The site on the translation repressor RelE from Alphaproteobacteria poses a mixed chemical problem. Aromatic and aliphatic side chains lie among lysines, an arginine, a glutamate and glutamines, so a nanobody has to cover greasy surface without leaving the neighbouring polar groups unpartnered. All structures and affinity changes described here came from computer prediction, and none was measured.

The target sequence was: MNKPFWKVVFTTKSEKTFFKLEVKVQKQIQGYLRTKIATSMNPRRLGKPLSGKLSGFWRYRVGDYRLICSIQDDELIVLMVTIGHRKDIYH

The starting nanobody was: QVQLQESGGGLVQTGGSLRLSCKASGRTDLGNSNAWSRQAPGKQREFVASITRVIGRTYYSGSVKGRFTVSRDNAKETVYLQMNDLKPEDSAVYYCAAAGVLVGNGDLSDYDYWGRGTQVTVSS

Predicted starting complex, target first:
């Protein structure tokens, strides 16, 4: 009947990281989240699940950056836990 | 959908103070980024101040820094603009804005939701 509408929420860490990024990268991530994730569409249609010690988290790719998220179905929230460069984020 | 409503504008003498409020209406929230802008007759809308939801990171235009303070009450889903030491140059319609995602400093074009505005008039 009603389509769910997903919100994006940031942790303190991910908000701080966002503002340390170059403005061009900020715009890329902002645009991705606004148009692809914070919508009525299924957030799991994009990205991939993580495994191992990050099991239960979801990952999106935006250029050279990775967005590690917790998708909270009951609240309709995609929580940005970590934002990092692909070289740095899996360690 | 975010719906915004400003209040607190009015007529004030030079050197006086006003506090503007901006509420998200209904059961909506203010999103992750909020800003105040203003527009005087015959001028373009200009950035005034911004604040983020989680850290409360603030940014001010040079013309208001030190005189204006933006703040946010997350429990009330309300953003405030405290305006002190007001000058005739501050007379304008003041608009609040919100974005569902984080927006970088000073870029009004990235805000998706705007209020209808509240008039501030500073007399000599």
């Amino acid at each position: 009947m009603n389509k769910p509408f997903w919100k994006v929420v940031f942790t303190t860490k991910s908000e701080k990281t966002f503002f340390k990024l170059e403005v061009k990268v900020q715009k890329q991530i902002q645009g991705y989240l606004r148009t692809k994730i914070a919508t009525s569409m299924n957030p799991r249609r994009l990205g991939k699940p993580l495994s191992g010690k990050l099991s239960g988290f979801w990952r999106y790719r935006v250029g050279d950056y990775r967005l590690i998220c917790s998708i909270q179905d009951d609240e309709l929230i995609v929580l940005m836990v970590t934002i990092g460069h692909r070289k740095d984020i899996y360690h | 959908q975010v719906q915004l409503q400003e209040s607190g504008g009015g007529l004030v003498q030079t050197g006086g103070s006003l506090r503007l409020s901006c509420k998200a209406s209904g059961r909506t929230d203010l999103g992750n980024s909020n800003a105040w802008s203003r527009q005087a007759p015959g001028k373009q809308r200009e950035f005034v101040a911004s604040i983020t939801r989680v850290i409360g990171r603030t940014y001010y235009s040079g013309s208001v820094k030190g005189r204006f303070t933006v703040s946010r009450d997350n429990a009330k889903e309300t953003v405030y603009l405290q305006m002190n030491d007001l000058k005739p140059e501050d007379s304008a319609v003041y608009y609040c804005a919100a974005a569902g995602v984080l927006v970088g400093n000073g870029d009004l074009s990235d805000y998706d939701y705007w209020g209808r505005g509240t008039q501030v008039t500073v007399s000599s």

Numbering runs sequentially along each chain, without an antibody scheme, and every mutation was in the nanobody. At the start, CDR1 met the target strand carrying Lys7 to Phe10, and CDR2 lay against the helical Glu15, Lys16 and Phe19. CDR3 reached from the target's phenylalanines across to Lys27, Gln30, Leu33 and Arg34.

The first variant combined N32H, L102F, V103L and D107K. Asn32 had hydrogen-bonded to the target's Val8 backbone, Leu102 had nestled against its Phe10, Glu15, Phe18 and Phe19, Val103 had grazed the surface, and Asp107 had paired with its Lys27. Predicted affinity was much lower, and no reliable pose emerged. Crowding at 102 and a lysine facing a lysine were both plausible causes.

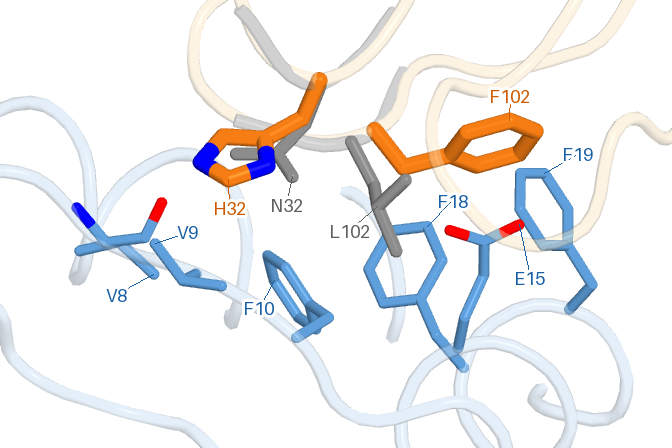
L102F and N32H are laid onto the earlier pose, with old side chains gray, new ones orange and target residues, including Val8, Phe10, Phe18 and Phe19, blue. These views use one predicted model apiece and draw its polar contacts as dashes; the text goes by what most predictions agree on, which may be fewer bonds.

Next came N32W, G56H, R57S and D110M. Besides Asn32, these replaced Gly56 near target Glu15, Arg57 on target Phe19, and Asp110, which bonded to the target's Lys27, Gln30 and Arg34. Predicted affinity fell steeply. The complex could not be placed with confidence, though methionine could not have reproduced the aspartate's salt bridge.

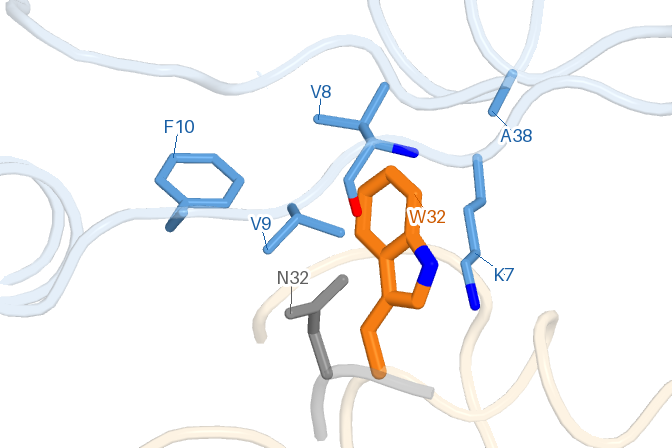
N32W is shown with target Lys7 to Phe10 and Ala38.

D29F and G56L replaced a CDR1 salt bridge to target Lys7 and the glycine that brushed target Glu15. Predicted affinity was higher, and this became the best design so far. Phe29 lay against the target's Lys7 and Val9, perhaps trading a charge pair for nonpolar contact, while Leu56 found no lasting partner. Either could have been responsible.

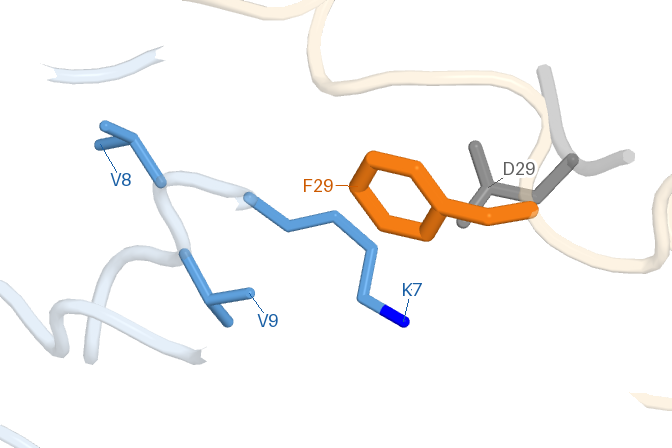
D29F is shown with target Lys7, Val8 and Val9.

On that background, L102R and D107N altered the leucine among the target's phenylalanines and one partner of its Lys27. The variant had far lower predicted affinity. The nanobody adopted another pose, in which neither new residue held a contact. A charged arginine was probably a poor fit for the aromatic patch.

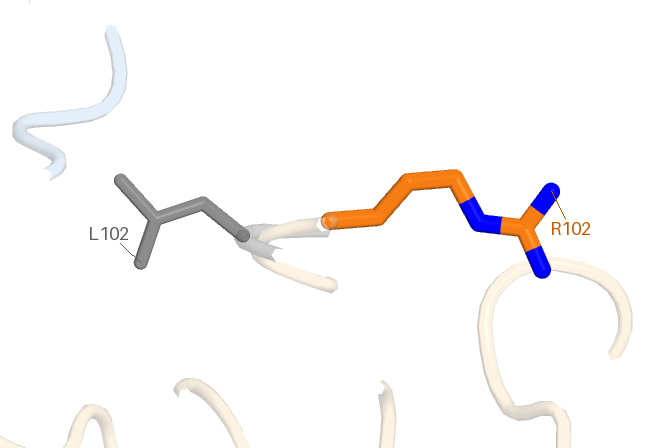
L102R is shown with the old binder laid onto the new pose, with no target residue close enough to draw.

D107N and D110H replaced both aspartates that paired with target Lys27, the second of which also rested on target Gln30. Predicted affinity was lower. Asn107 lost contact and His110 only skimmed the glutamine, suggesting that this lysine needed a negative partner.

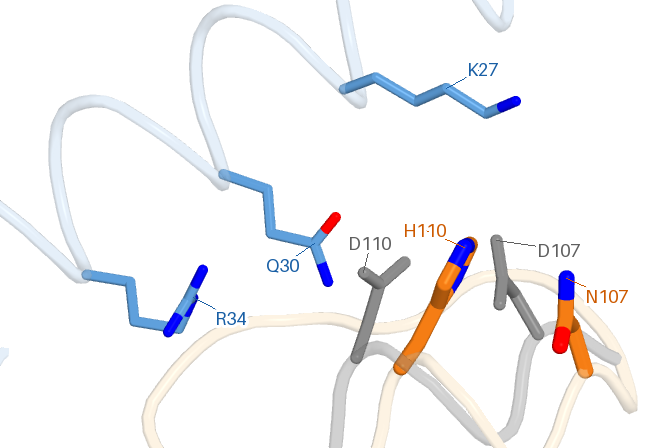
D110H and D107N are shown with target Lys27, Gln30 and Arg34.

F29D took the phenylalanine off the target's Lys7 and Val9, while G104S changed a glycine that barely reached its Phe19 and Gln26. Predicted affinity rose, making this the best design so far. Asp29 regained its salt bridge. Ser104 hydrogen-bonded to target Gln26, leaned on Lys27 and bonded through its backbone to Gln30. A small hydroxyl seemed well suited to this polar helix face, although the two mutations were not separated.

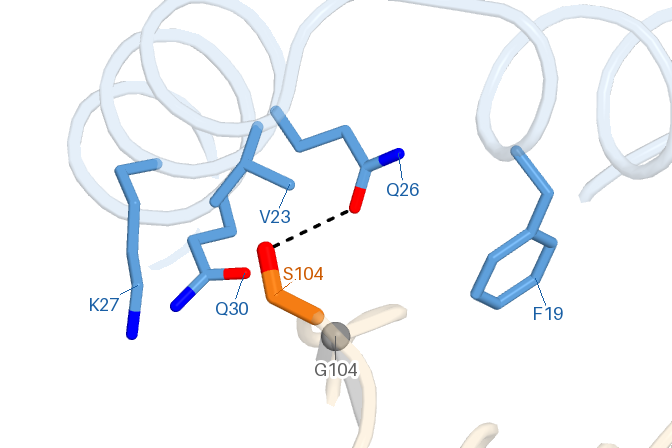
G104S is shown with target Phe19, Val23, Gln26, Lys27 and Gln30.

I55A shortened a CDR2 side chain lying on the target's Thr12, Glu15 and Lys16, and S104G removed the new serine from its glutamines. The result was a much lower predicted affinity. Ala55 kept only its contacts with Glu15, including a backbone hydrogen bond, and Gly104 made no hydrogen bonds. Either loss might have mattered.

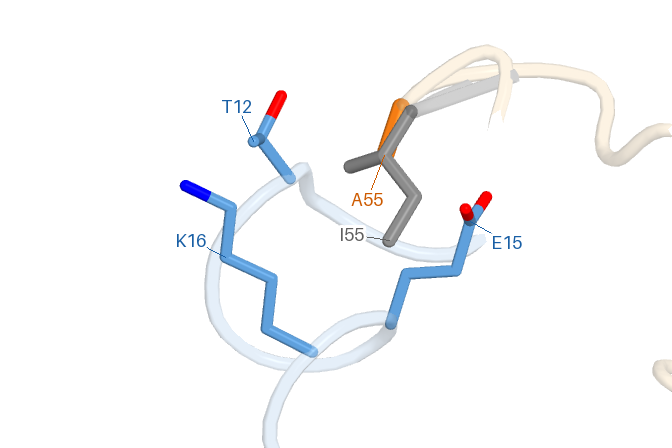
I55A is shown with target Thr12, Glu15 and Lys16.

V103I and S104R enlarged two CDR3 neighbours, the valine then resting on target Gln30 and the serine bonded to the same helix. Predicted affinity dropped sharply. Ile103 made only glancing contact, Arg104 lay on target Phe19, and the nanobody's Asp110 lost its bond to Gln30. The extra bulk apparently disturbed the polar network.

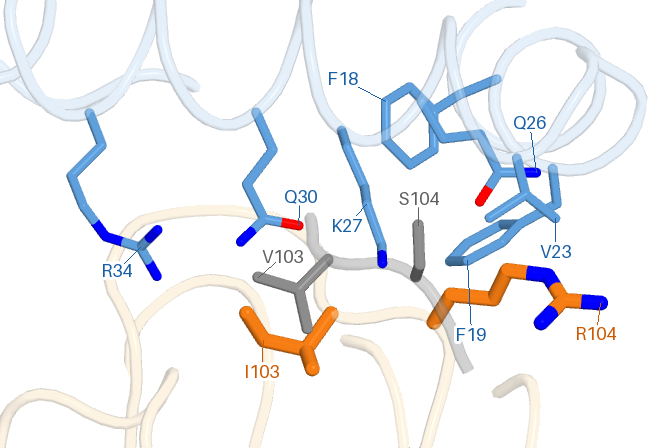
S104R and V103I are shown with target Phe19, Gln26, Lys27, Gln30 and Arg34.

Another variant carried N32E, R53K, I55A and G100V. Asn32 had contacted the target's Val8 and Phe10, and Ile55 its Thr12, Glu15 and Lys16, whereas Arg53 and Gly100 had been marginal. Predicted affinity was higher, and all four were carried forward in the best design so far. Glu32 and Val100 hardly met the target, Lys53 had no steady contact, and Ala55 kept just its backbone bond. Ser104 gained another hydrogen bond to target Gln30, but the contacts did not really explain the improvement. Since I55A was tolerated here, S104G became the likelier cause of the loss when those two were combined.

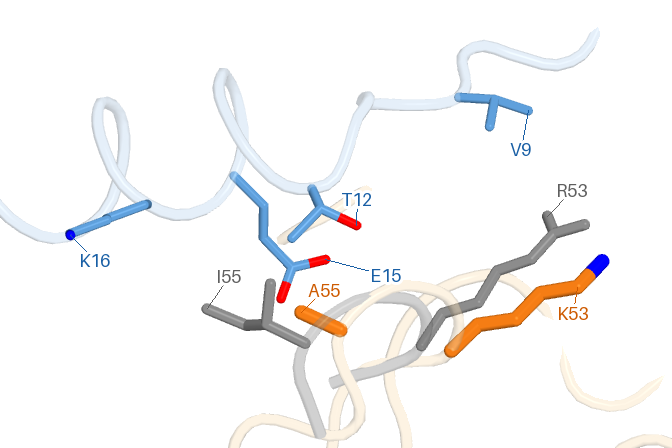
I55A and R53K are shown with target Val9, Thr12, Glu15 and Lys16.

V100Y, V103H, S104M and D112Y then put larger groups into CDR3. They replaced the marginal Val100, the valine and serine on target Gln30, and an aspartate paired with target Arg34. Predicted affinity was far lower, with no trustworthy pose. Added bulk or the removal of a salt bridge could have accounted for it.

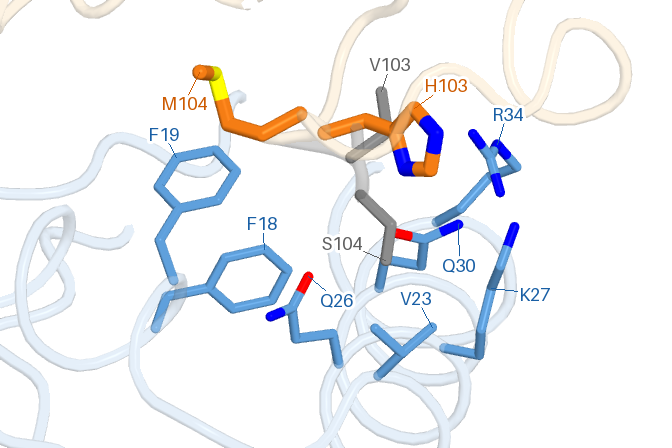
S104M and V103H are laid onto the earlier pose beside target Phe19, Gln26, Lys27 and Gln30.

E32R reversed a charge at the fringe of the target's Val8 and Val9, and S104A removed the hydroxyl serving its Gln26 and Gln30. Predicted affinity fell a long way, and the pose was uncertain. Alanine is nearly serine's size, so the hydroxyl itself may have mattered, but an arginine near the target's basic groups was also suspect.

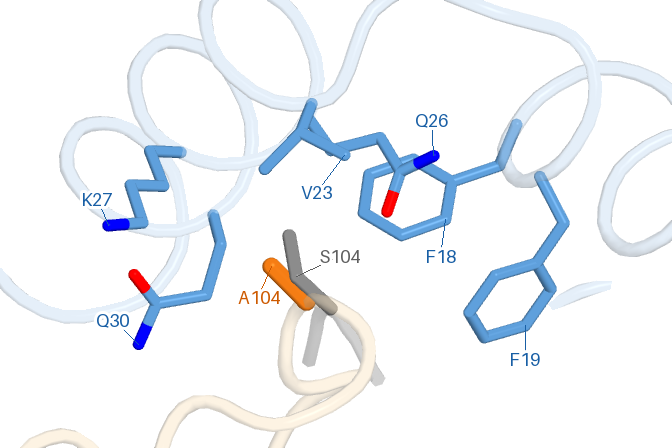
S104A is shown with target Phe19, Gln26, Lys27 and Gln30.

V54S changed a valine in light contact with the target's Val9 to Thr12 and Glu15, and N105A trimmed an asparagine lying on its Phe19. This gave a much lower predicted affinity. Ser54 hydrogen-bonded to Glu15, but Ala55's neighbourhood was not the only place affected: Ala105 scarcely reached Phe19, and Ser104 lost a bond to target Gln30. The new hydrogen bond apparently could not offset the looser fit.

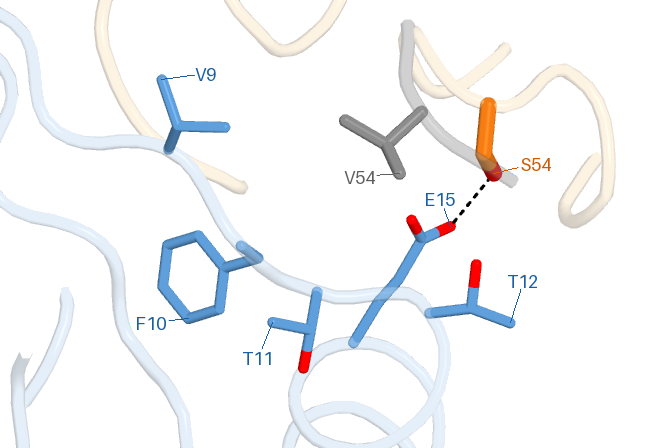
V54S is shown with target Val9 to Thr12 and Glu15.

A55I restored isoleucine beside target Glu15, while S104G, D107G and D110S replaced three polar residues engaging the target's Gln26, Lys27, Gln30 and Arg34. Predicted affinity was again far lower. Ile55 regained contact with target Thr12 and Ser110 bonded to Gln30, but both salt bridges to Lys27 and the bonds from position 104 had gone, which probably outweighed the added packing.

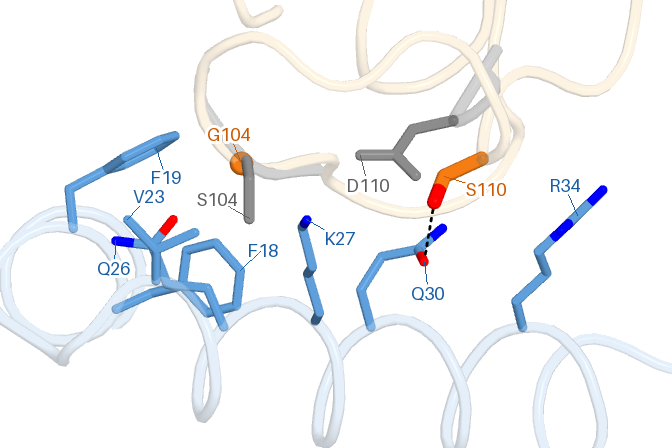
S104G and D110S are shown with target Gln26, Lys27, Gln30 and Arg34.

V103I and S104F made the pair against target Gln30 larger and more hydrophobic. Predicted affinity declined steeply, and no convincing complex formed. A phenyl ring could not have supplied the serine's side-chain hydrogen bonds.

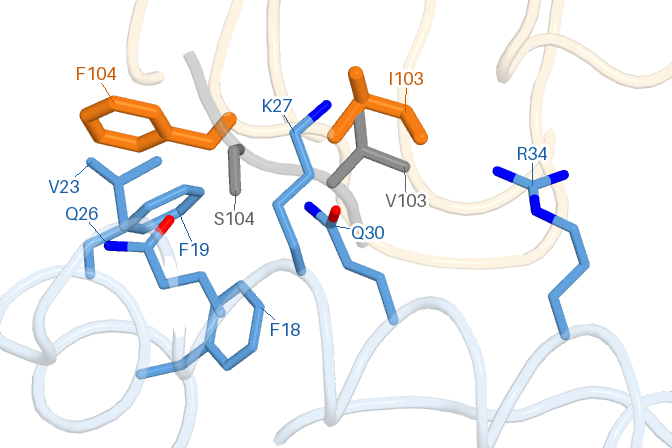
S104F and V103I are shown with target Phe18, Phe19, Gln26 and Gln30.

E32Q, V101I, S104G and D110S altered the peripheral glutamate, a valine on the target's Leu33 and Arg34, and two partners of its Gln30. Predicted affinity came out lower. Gln32 stayed peripheral, and Ile101 additionally reached target Val8 and Gln30. Gly104 made no hydrogen bonds and Ser110 kept only the backbone bond to Arg34, so broader packing seemed not to compensate for the polar losses.

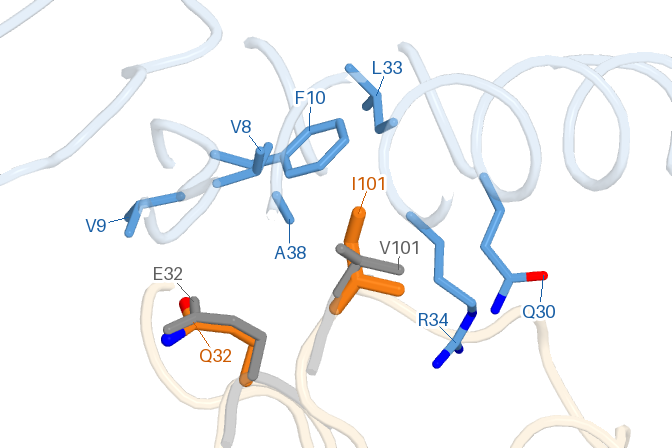
V101I and E32Q are shown with target Val8, Val9, Gln30, Leu33 and Arg34.

V101W and S104L replaced the valine on target Leu33 and Arg34 and the serine between the target's glutamines. Predicted affinity was much lower. The pose was unresolved, and both side chains may have been too large for their places.

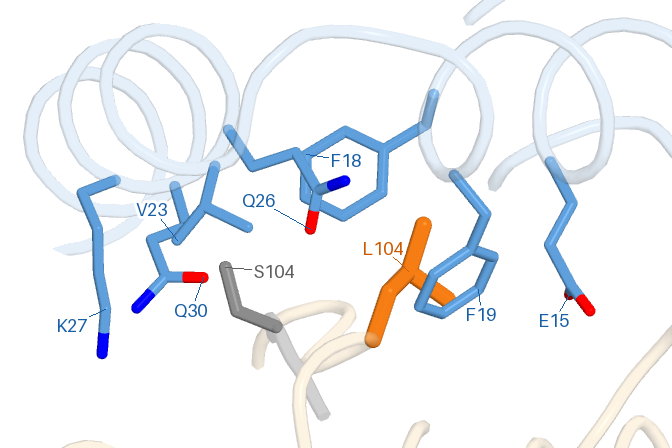
S104L is laid onto the earlier pose beside target Phe19, Gln26, Lys27 and Gln30.

L102M, S104L, D107Q and D110Y changed the leucine on the target's aromatic patch, the hydrogen-bonding serine and both partners of target Lys27. A large fall in predicted affinity followed, without a dependable pose. So much polar chemistry was removed that little could be learned about methionine.

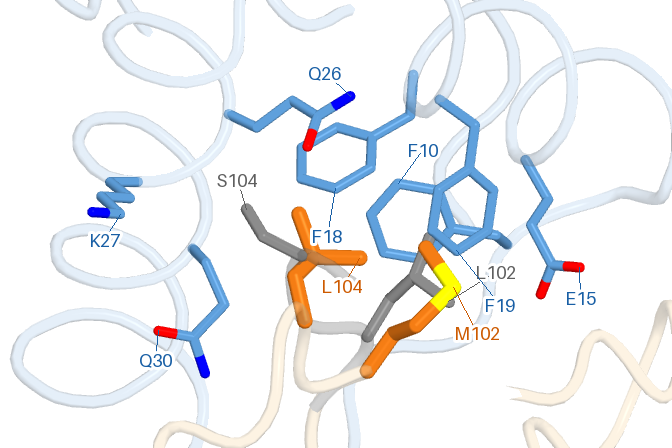
L102M and S104L are shown with target Phe10, Phe18, Phe19, Gln26 and Gln30.

E32S, V101L, L102V and D110T replaced the fringe glutamate, the aliphatic residues on the target's Leu33 and phenylalanines, and an aspartate bonded to its Lys27 and Gln30. Predicted affinity was far lower. Ser32 remained marginal, Leu101 added target Val8, and Val102 kept the leucine's neighbours. However, Thr110 retained only its backbone bond, and Val103 and Ser104 both let go of Gln30, which suggested that the loop had loosened from the helix.

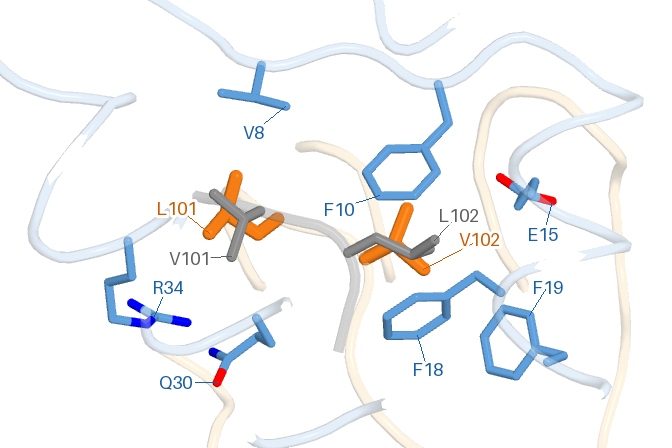
L102V and V101L are shown with target Val8, Phe10, Phe18, Phe19 and Arg34.

R57H and D110K changed an arginine that by then paired with target Glu15 and covered Phe19, and the aspartate paired with target Lys27. Predicted affinity dropped heavily. His57 stayed on Phe19 and Lys110 lay on target Gln30, but both salt bridges disappeared, as did the contact between Leu102 and Phe19. Placing a lysine between the target's Lys27 and Arg34 probably added repulsion.

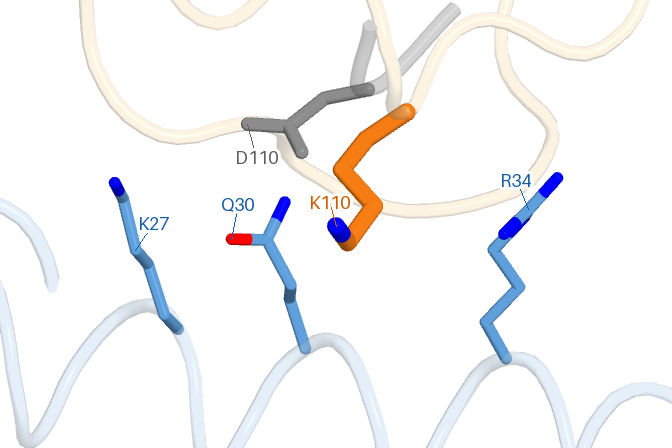
D110K is shown with target Lys27, Gln30 and Arg34.

The best design overall carried N32E, R53K, I55A, G56L, G100V and G104S. Its predicted affinity was much higher than that of the starting nanobody, and its interface was modelled with confidence.

Its sequence was: QVQLQESGGGLVQTGGSLRLSCKASGRTDLGESNAWSRQAPGKQREFVASITKVALRTYYSGSVKGRFTVSRDNAKETVYLQMNDLKPEDSAVYYCAAAVVLVSNGDLSDYDYWGRGTQVTVSS

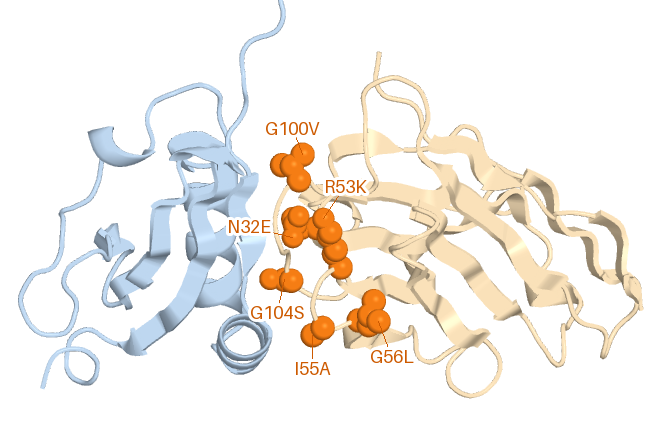
The whole final complex is shown with the target pale blue, the binder pale orange and the side chains that differ from the start as orange spheres.

The predictions favored a compact hydrophobic contact bordered by matched polar groups, although mutations always came in combination and single assignments remained inferences. In CDR3, Leu102 covered the target's Phe10, Phe18 and Phe19, Asn105 added to the cover on Phe19, and Val101 and Val103 lay on target Leu33 and Gln30, respectively. Position 104 did best as serine, small and able to hydrogen-bond to the target's Gln26 and Gln30. The basic helix face was best served by acids, with Asp107 and Asp110 against target Lys27 and Asp112 against target Arg34.

In CDR2, Thr52, Arg57 and the backbone at 55 held target Glu15, while position 29 in CDR1 accommodated either aspartate or phenylalanine beside target Lys7. The predictions argued against bulky or charged replacements at 101 to 104, against losing the serine hydroxyl, and against neutralizing or reversing the CDR3 aspartates.